# Tuning an antibody against a BolA-like protein

The target is a BolA-like protein from Dothideomycetes fungi.

Target sequence: MKLYSSASAVEAPDYLSEAERKVFTIIQEGLQPTKLEVQDISGGCGSMYGIDIVSEKFVGLPVIKQHRLVNQVLGEEIKKWHGVQLKTKAP

The binder is an antibody Fv, numbered sequentially along each chain.

Starting sequences: VH: EVQLLESGGGLVQPGGSLRLSCAASGFTFSSYPMSWVRQAPGKGLEWVSSISRGGGRTYYADSVKGRFTISRDNSKNTLYLQMNSLRAEDTAVYYCARAEGSDSDSIGAMDVWGQGTTVTVSS VL: QAVLTQPASLSASPGASASLTCTLRSGINVDVYVIYWYQQKPGSPPQYLLRYFSDSLKQQGSGVPSRFSGSKDASANAGILLISGLQSEDEADYYCMIRHRNRAVFGGGTKLTVL

A model of the two together, with the target as the first chain:
């Protein structure tokens, strides 16, 4: 059971592609973000992503550690990509 | 030579209907997503609708959803926009545009544009 | 709140440079968006100029001179179109666009006057 505040909860929007939805769901489950945007920036190839995340799990972390946490959550998925641009912020 | 040619514009009363066509030539039409973009007199560009390469996914601006239908016939190299329940605010030049993208991203650089066809909705 | 905001007009002299801004709404982060740019001359359809995500992921439109370039100002949350060596034919309307929630969103456009 996932527990997070209703003001911080995000649902996967129905406009996401299959590839974008996969990435969205991984981050949603791993970081419980209050804001999450996922965009394929490779023209639909699924090989490069721009990701904007706000999560309470980032509180007290410098940006480099916030990005490490995102990379850890993405796990093997990020290794398939040609690139990623992360924007992370604590609430 | 890559070309897009719109047709079907005209003068129509509010509540009326029009069907726009866009004839494509000089490229493999079925390999590209397509868009309609409009421009009201003296105004900026407004995206209207997009359709994936195969026609399986369609997207609409909120201002036209439920009234307009985008479609394509890849065997005829033609893009369509069926416009129903027209309003005065639909008055614009309508451009057909070729987008770069895959079926998973029907919106990218609109790198080829037609000359436009004018729709005037006036009582 | 508009998703993209552009100044309505900008003037610059021939030979100078013009920097056209495209500011994203608070809550939409320029760092994770591809910014597309289009030029439109009176009575003509728009023409694609370029797209910019980063210096390593950008594309010049076919036949677009290298004096047109893209960049971003993250502190202003803005995409930038730089036109160097301004010529009289650069007088036009310029639109930015992003793909946001699987929709194309255009800015309101900037009329560039070359005096």
């Amino acid at each position: 059971m996932k527990l997070y505040s209703s003001a911080s909860a995000v649902e996967a929007p129905d406009y996401l592609s299959e590839a974008e939805r996969k990435v969205f769901t991984i981050i949603q489950e791993g970081l419980q973000p209050t804001k999450l945007e996922v965009q394929d920036i490779s023209g639909g190839c699924g090989s490069m992503y721009g990701i904007d995340i706000v999560s309470e799990k980032f509180v007290g972390l410098p940006v480099i550690k916030q990005h490490r946490l995102v990379n850890q959550v993405l796990g093997e998925e990020i290794k398939k990509w040609h690139g990623v641009q992360l924007k992370t912020k604590a609430p | 030579e890559v070309q897009l040619l719109e047709s079907g514009g005209g003068l129509v009363q509010p509540g009326g209907s029009l069907r726009l066509s866009c004839a494509a030539s000089g490229f493999t039409f079925s390999s590209y997503p397509m868009s309609w973009v409009r421009q009201a007199p003296g105004k900026g560009l407004e995206w209207v609708s997009s359709i994936s390469r195969g026609g399986g996914r369609t997207y609409y601006a909120d201002s036209v959803k439920g009234r307009f239908t985008i479609s394509r016939d890849n065997s005829k190299n033609t893009l369509y926009l069926q416009m129903n329940s027209l309003r005065a605010e639909d008055t614009a030049v309508y451009y057909c545009a070729r987008a770069e993208g895959s079926d998973s991203d029907s919106i990218g650089a609109m790198d080829v544009w037609g000359q436009g066809t004018t729709v005037t909705v006036s009582s | 709140q508009a998703v993209l905001t552009q100044p309505a007009s900008l003037s610059a002299s021939p030979g100078a440079s013009a920097s056209l801004t495209c500011t994203l709404r608070s809550g939409i982060n320029v760092d994770v968006y591809v910014i597309y740019w289009y030029q439109q001359k009176p009575g003509s359809p728009p023409q694609y100029l370029l797209r910019y995500f980063s210096d390593s992921l950008k594309q010049q439109g076919s036949g677009v001179p290298s004096r047109f370039s893209g960049s971003k100002d993250a502190s202003a949350n803005a995409g930038i179109l730089l036109i160097s060596g301004l010529q009289s034919e650069d007088e036009a309307d310029y639109y930015c666009m992003i793909r946001h929630r699987n929709r194309a969103v255009f800015g309101g456009g900037t009329k560039l006057t070359v005096l």

The site spans target strands carrying charged and polar residues (Lys35, Glu37, Gln39, Asp52, Gln85, Lys87) alongside Ile41, Met48 and Gly50. It also includes the target's Gly43–Gly44 loop, Tyr15 in another loop, and Glu20 on a helix.

All structures and binding outcomes here are computed predictions, not measurements. Each variant is compared with the parent sequence, the best design so far.

## 1. Light-chain Val34Gly

Val34, in CDR-L1, rests against target Ile41. The predicted call is that swapping it for glycine reduces binding.

No reliable pose emerges. Glycine has no side chain to cover Ile41, so lost hydrophobic contact is a likely cause. The parent sequence stays.

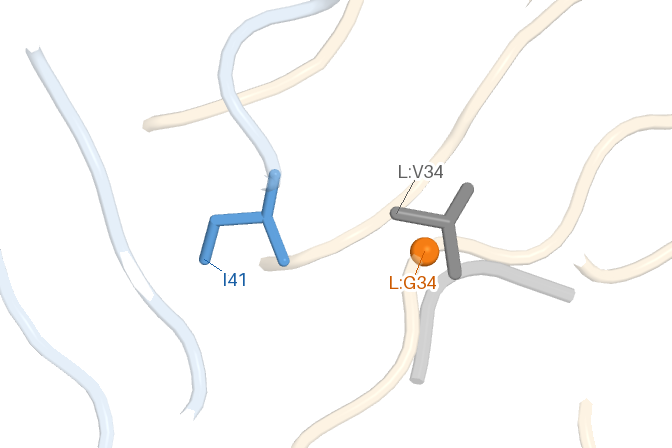
Light-chain Val34Gly near target Ile41, with the old side chain gray, the new residue orange and the target blue. The close-ups each come from a single predicted structure, whose polar contacts are dashed; only those that persist from model to model count as bonds in the text.

## 2. Light-chain Asn29Ser + Val34Thr

In CDR-L1, Asn29 touches target Lys87, and Val34 meets target Ile41. The variant bearing both swaps is predicted to engage the target less tightly than the parent sequence does.

Its placement is uncertain, and it is dropped. Threonine's hydroxyl may suit Ile41 poorly, though the shorter serine could also be responsible.

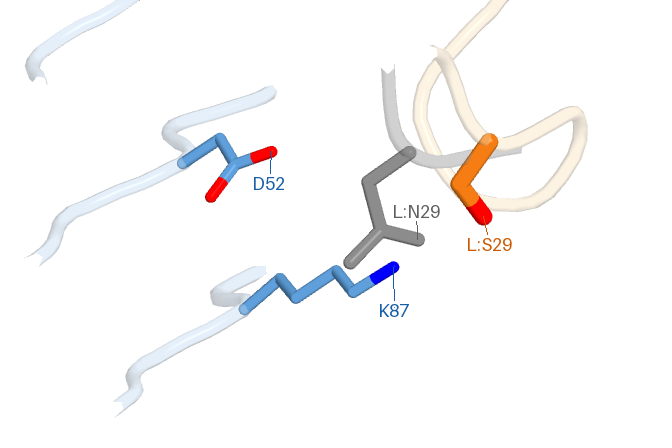
Light-chain Asn29Ser with target Asp52 and Lys87.

## 3. Heavy-chain Ser102Asn + light-chain Asn102Glu

Both original residues hydrogen-bond to target backbone: the CDR-H3 serine at Gly43 and Gly44, the CDR-L3 asparagine at Tyr15. Carrying these swaps, the binder is impaired in predicted binding.

The new contacts cannot be assigned confidently. Longer side chains may disturb these close backbone interactions, and neither swap is kept.

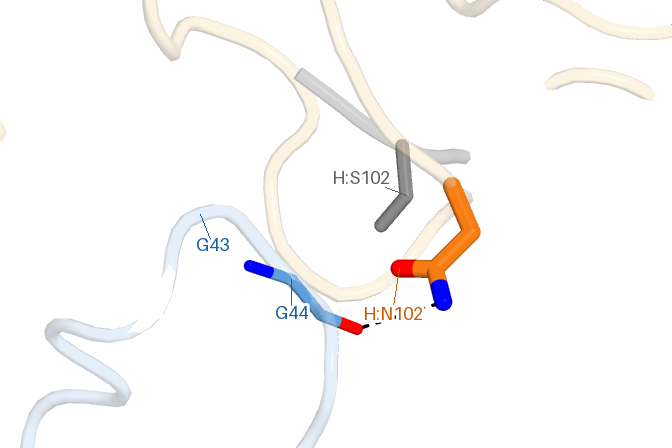
Heavy-chain Ser102Asn beside target Gly43 and Gly44.

## 4. Light-chain Leu57Ile + Arg101His

Leu57, in CDR-L2, lies against target Ile41 and Met48, while Arg101, in CDR-L3, leans on target Tyr15. With both swaps in place, the modelled binder appears to underperform the parent sequence, which stands.

There is no dependable pose to inspect. Histidine may lack arginine's reach, but the two effects cannot be separated.

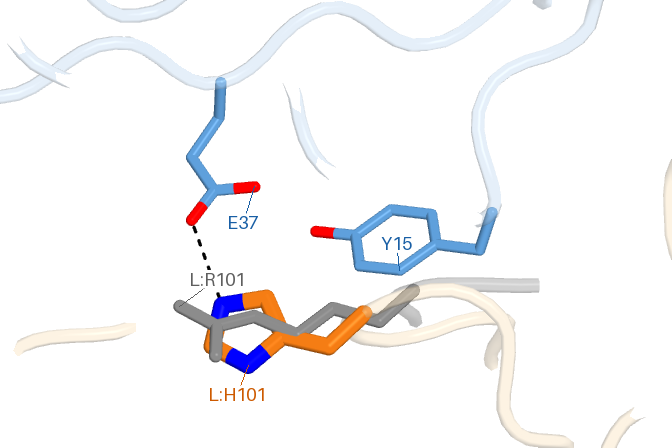
Light-chain Arg101His with target Tyr15 and Glu37.

## 5. Light-chain Gly27Pro + Tyr33Met

In CDR-L1, the Gly27 backbone hydrogen-bonds to target Lys35, and Tyr33 contacts target Gln39. Once these swaps are introduced, the antibody becomes a weaker binder in the prediction.

Its bound geometry is unresolved, and the pair is discarded. Proline could distort the loop, while methionine gives up both an aromatic ring and a hydroxyl.

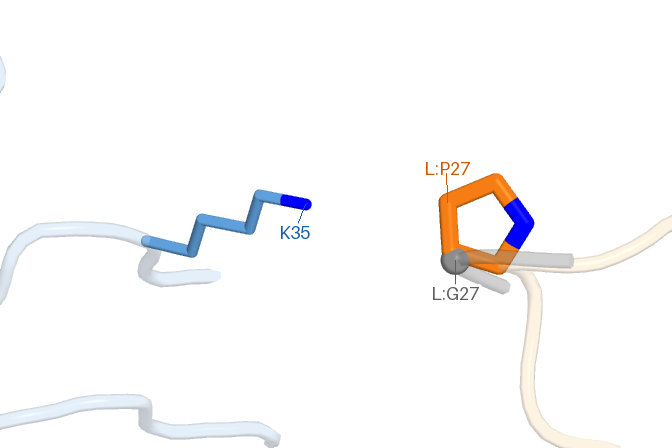
Light-chain Gly27Pro near target Lys35.

## 6. Heavy-chain Ser102Thr + light-chain Leu57Ile

The serine holds the target's Gly43–Gly44 loop, and the leucine touches target Ile41 and Met48. The predicted call is that this pair enhances binding, making it the new parent sequence.

Threonine keeps the loop contacts and adds a side-chain hydrogen bond to the target's Gly43 backbone. Isoleucine retains only Met48. Elsewhere, light-chain Tyr33 gains contact with target Glu37 and a hydrogen bond to target Gln39. The beta-branched side chains may settle the interface, but neither earns the credit alone.

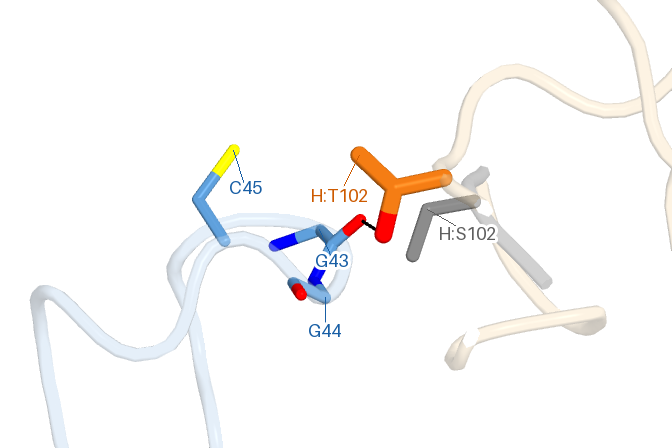
Heavy-chain Ser102Thr with target Gly43, Gly44 and Cys45.

## 7. Heavy-chain Thr102Ser + light-chain Asn29Ser

The threonine bonds to target Gly43 and Gly44, and the asparagine sits against target Lys87. This variant is expected to engage the target less tightly than the parent sequence, and is set aside.

Heavy-chain Ser102 preserves threonine's contacts, but light-chain Ser29 only grazes target Asp52 and Lys87. Light-chain Tyr33 also loses its bond to target Gln39. This casts suspicion on Asn29Ser, as variant 2 does, without isolating it.

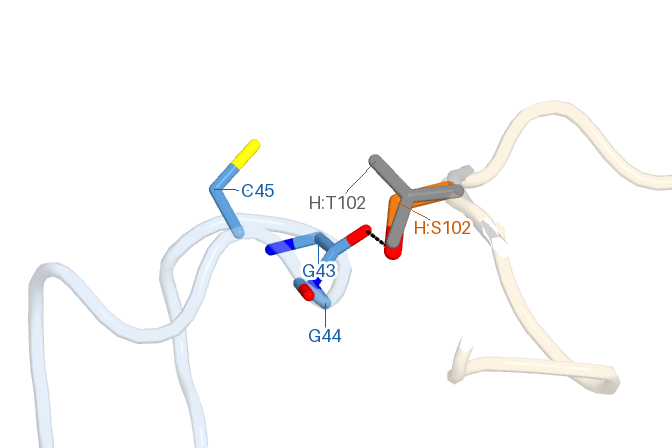
Heavy-chain Thr102Ser with target Gly43, Gly44 and Cys45.

## 8. Light-chain Asp31Gln + Tyr33His

In CDR-L1, Asp31 forms a salt bridge with target Lys87, while Tyr33 touches and hydrogen-bonds to target Glu37 and Gln39. Carrying both swaps, the binder is severely impaired in computed binding.

No trustworthy pose results, and the parent sequence stays. Glutamine removes the charge pairing, and histidine probably cannot reach as far as tyrosine's hydroxyl.

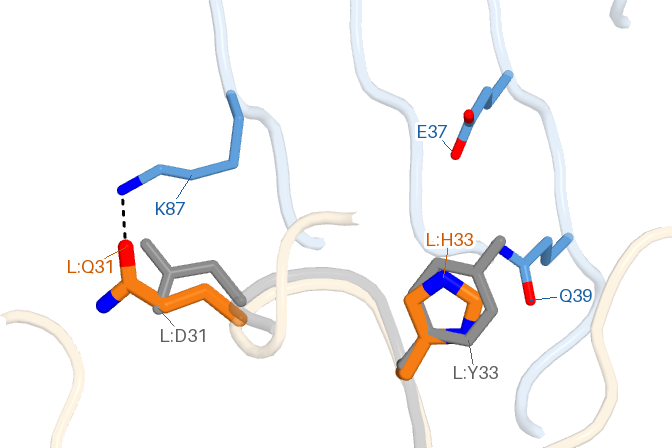
Light-chain Asp31Gln + Tyr33His with target Glu37, Gln39 and Lys87.

## 9. Heavy-chain Thr102Leu + light-chain Tyr33Lys

The threonine bonds to the target's glycine loop, and the tyrosine to target Glu37 and Gln39. With these swaps in place, the modelled binder appears to fall far short of the parent sequence.

It finds no convincing position and is dropped. Both hydroxyls disappear, and any attraction between lysine and target Glu37 seems insufficient to compensate.

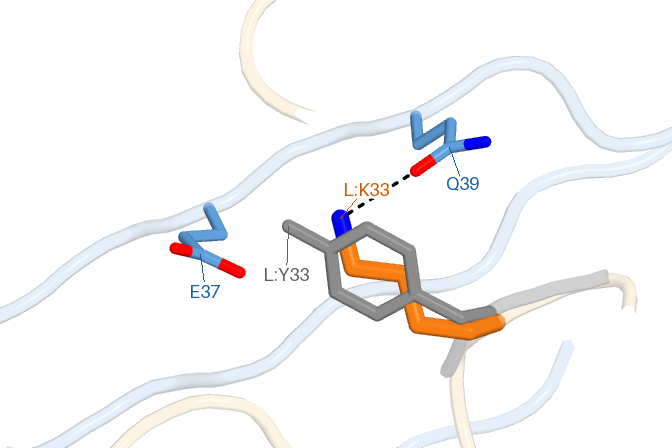
Light-chain Tyr33Lys near target Glu37 and Gln39.

## 10. Light-chain Val32Ile

Val32, in CDR-L1, sits over target Gly50 and Asp52. Once isoleucine is introduced, the antibody is predicted to become a tighter binder, and the swap joins the parent sequence.

Isoleucine keeps those contacts and also reaches target Glu37 and Ile51. Its extra carbon probably fills space that the target's glycine leaves open on the strand surface.

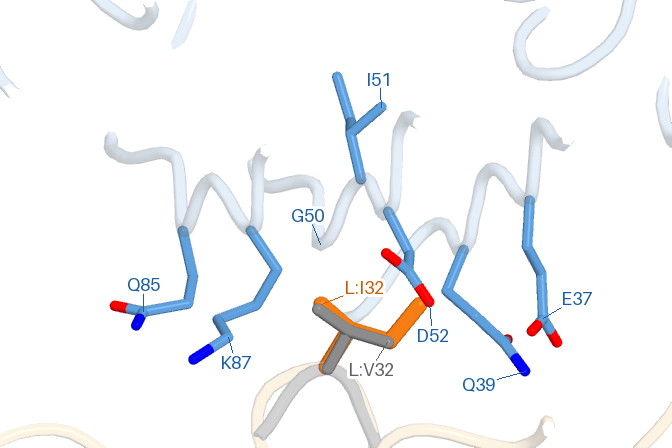
Light-chain Val32Ile among target residues including Glu37, Gly50, Ile51 and Asp52.

## 11. Light-chain Phe53Leu

Phe53, in CDR-L2, presses against target Ile41 and Gln85. The predicted call is that leucine sharply reduces binding, so phenylalanine stays.

Leucine retains only Ile41. Light-chain Asp31 and Ile32 pick up target Gln85, and Ile32 bonds to target Gln39, but light-chain Tyr33 and Arg99 lose their hydrogen bonds to Gln39. The broad ring may therefore help position the wider interface.

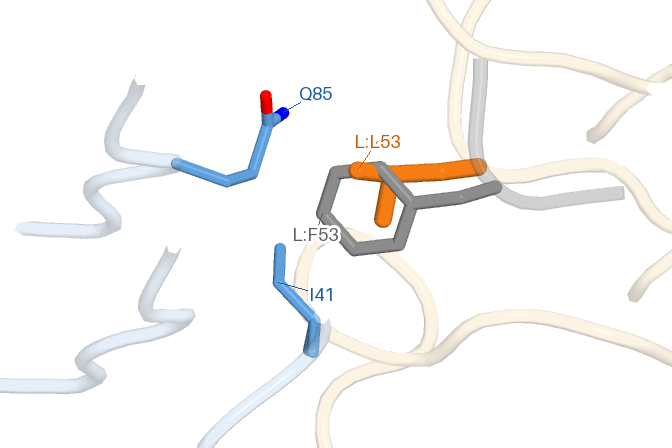
Light-chain Phe53Leu with target Ile41 and Gln85.

## 12. Light-chain Asn102Met

In the current parent sequence, this CDR-L3 asparagine only brushes target Tyr15. The variant bearing methionine is computed to engage the target less tightly, and is not kept.

Methionine makes fuller contact with Tyr15, so the contacts do not explain the decline.

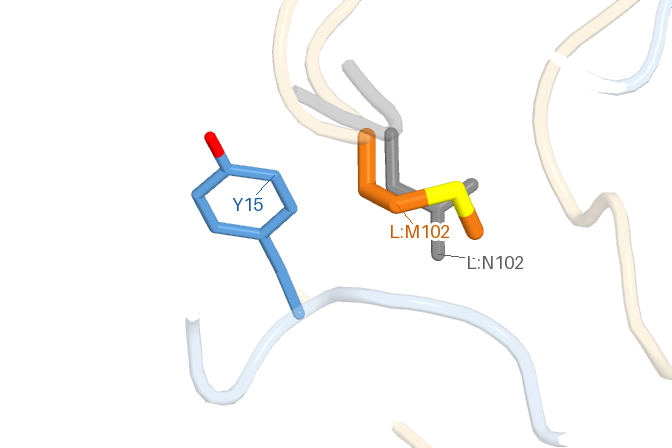
Light-chain Asn102Met beside target Tyr15.

## 13. Light-chain Tyr33Ser

Tyr33 lies against target Glu37 and Gln39 and hydrogen-bonds to both. Carrying serine, the binder is greatly impaired in predicted binding, so tyrosine remains.

The pose is too uncertain to read. Serine also has a hydroxyl, which suggests that tyrosine's ring matters, both as a packing surface and for extending that group to the target.

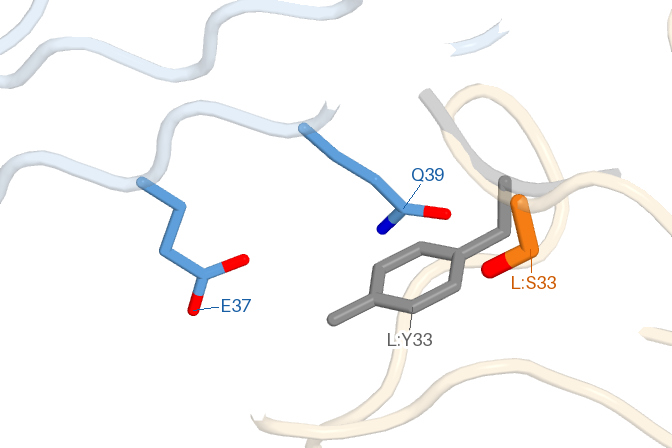
Light-chain Tyr33Ser with target Glu37 and Gln39.

## 14. Heavy-chain Pro33Leu + Asp105Asn

Pro33, in CDR-H1, has no consistent target contact, while Asp105, in CDR-H3, touches target Gly43. With both swaps in place, the modelled binder appears to outbind the parent sequence, and replaces it.

The leucine also lacks a stable contact, while the asparagine meets target Gly43 and Gly44. A neutral amide may suit backbone carbonyls better than a negative charge does, though an indirect effect of leucine remains possible.

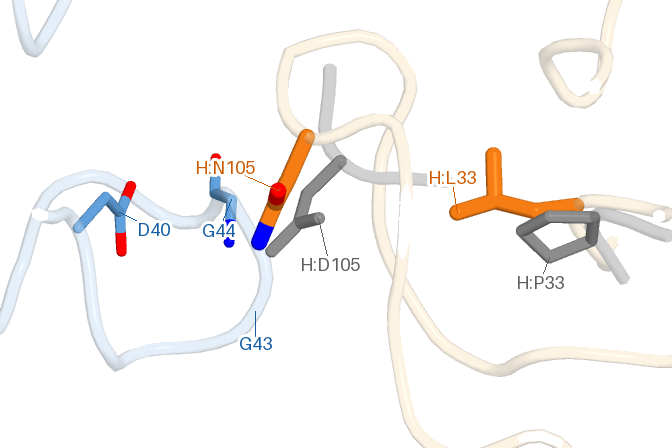
Heavy-chain Pro33Leu + Asp105Asn with target Asp40, Gly43 and Gly44.

## 15. Heavy-chain Arg57His + light-chain Arg101Phe

Arg57, in CDR-H2, makes no lasting target contact, and light-chain Arg101 rests on target Tyr15. Once these swaps are introduced, the antibody is predicted to become a much weaker binder. Neither is kept.

Phenylalanine still meets Tyr15, but light-chain Arg99 loses its side-chain bond to target Gln39, and light-chain Asn102 loses its bond to the target's Tyr15 backbone. CDR-L3 may have shifted, although the heavy-chain swap could contribute.

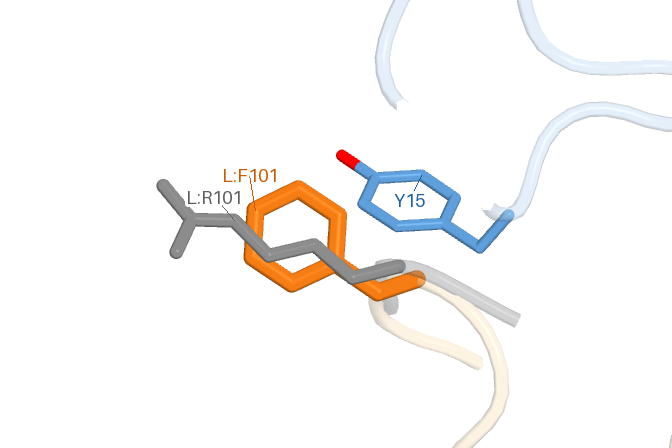
Light-chain Arg101Phe beside target Tyr15.

## What this target wants

Variant 14 is the best overall, with far better predicted binding than the start. It carries heavy-chain Pro33Leu + Ser102Thr + Asp105Asn and light-chain Val32Ile + Leu57Ile.

Final sequences: VH: EVQLLESGGGLVQPGGSLRLSCAASGFTFSSYLMSWVRQAPGKGLEWVSSISRGGGRTYYADSVKGRFTISRDNSKNTLYLQMNSLRAEDTAVYYCARAEGTDSNSIGAMDVWGQGTTVTVSS VL: QAVLTQPASLSASPGASASLTCTLRSGINVDIYVIYWYQQKPGSPPQYLLRYFSDSIKQQGSGVPSRFSGSKDASANAGILLISGLQSEDEADYYCMIRHRNRAVFGGGTKLTVL

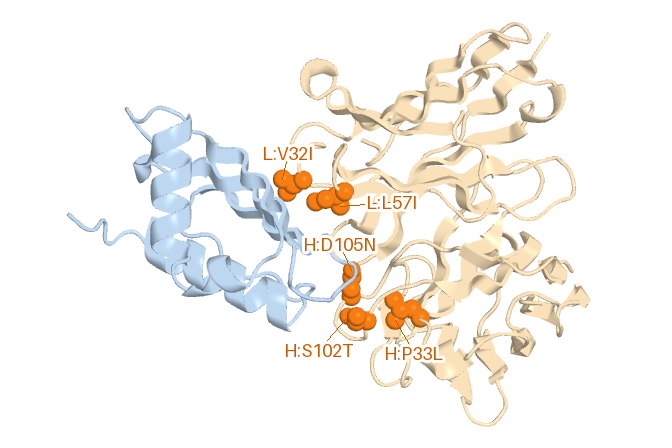
The final complex, with the target pale blue, the binder pale orange and side chains that differ from the start as orange spheres.

The predictions favor a light chain that covers the target's strands and Ile41 with aromatic and hydrophobic side chains. Single swaps support light-chain Ile32 over target Gly50, Tyr33 by target Glu37, and Val34 and Phe53 against target Ile41. Smaller residues fare worse at each position.

At the polar edges, the favored design keeps salt bridges from light-chain Asp31 to target Lys87 and from light-chain Arg99 to target Glu20. It also keeps light-chain Gly27 and Asn29, with Arg101 and Asn102 beside target Tyr15. For the target's glycine loop, the predictions lean toward compact, neutral, polar residues, heavy-chain Thr102 and Asn105, though that evidence comes from paired swaps.

They argue against giving up the light-chain rings at 33 and 53, and against assuming that a more hydrophobic partner for target Tyr15 will help.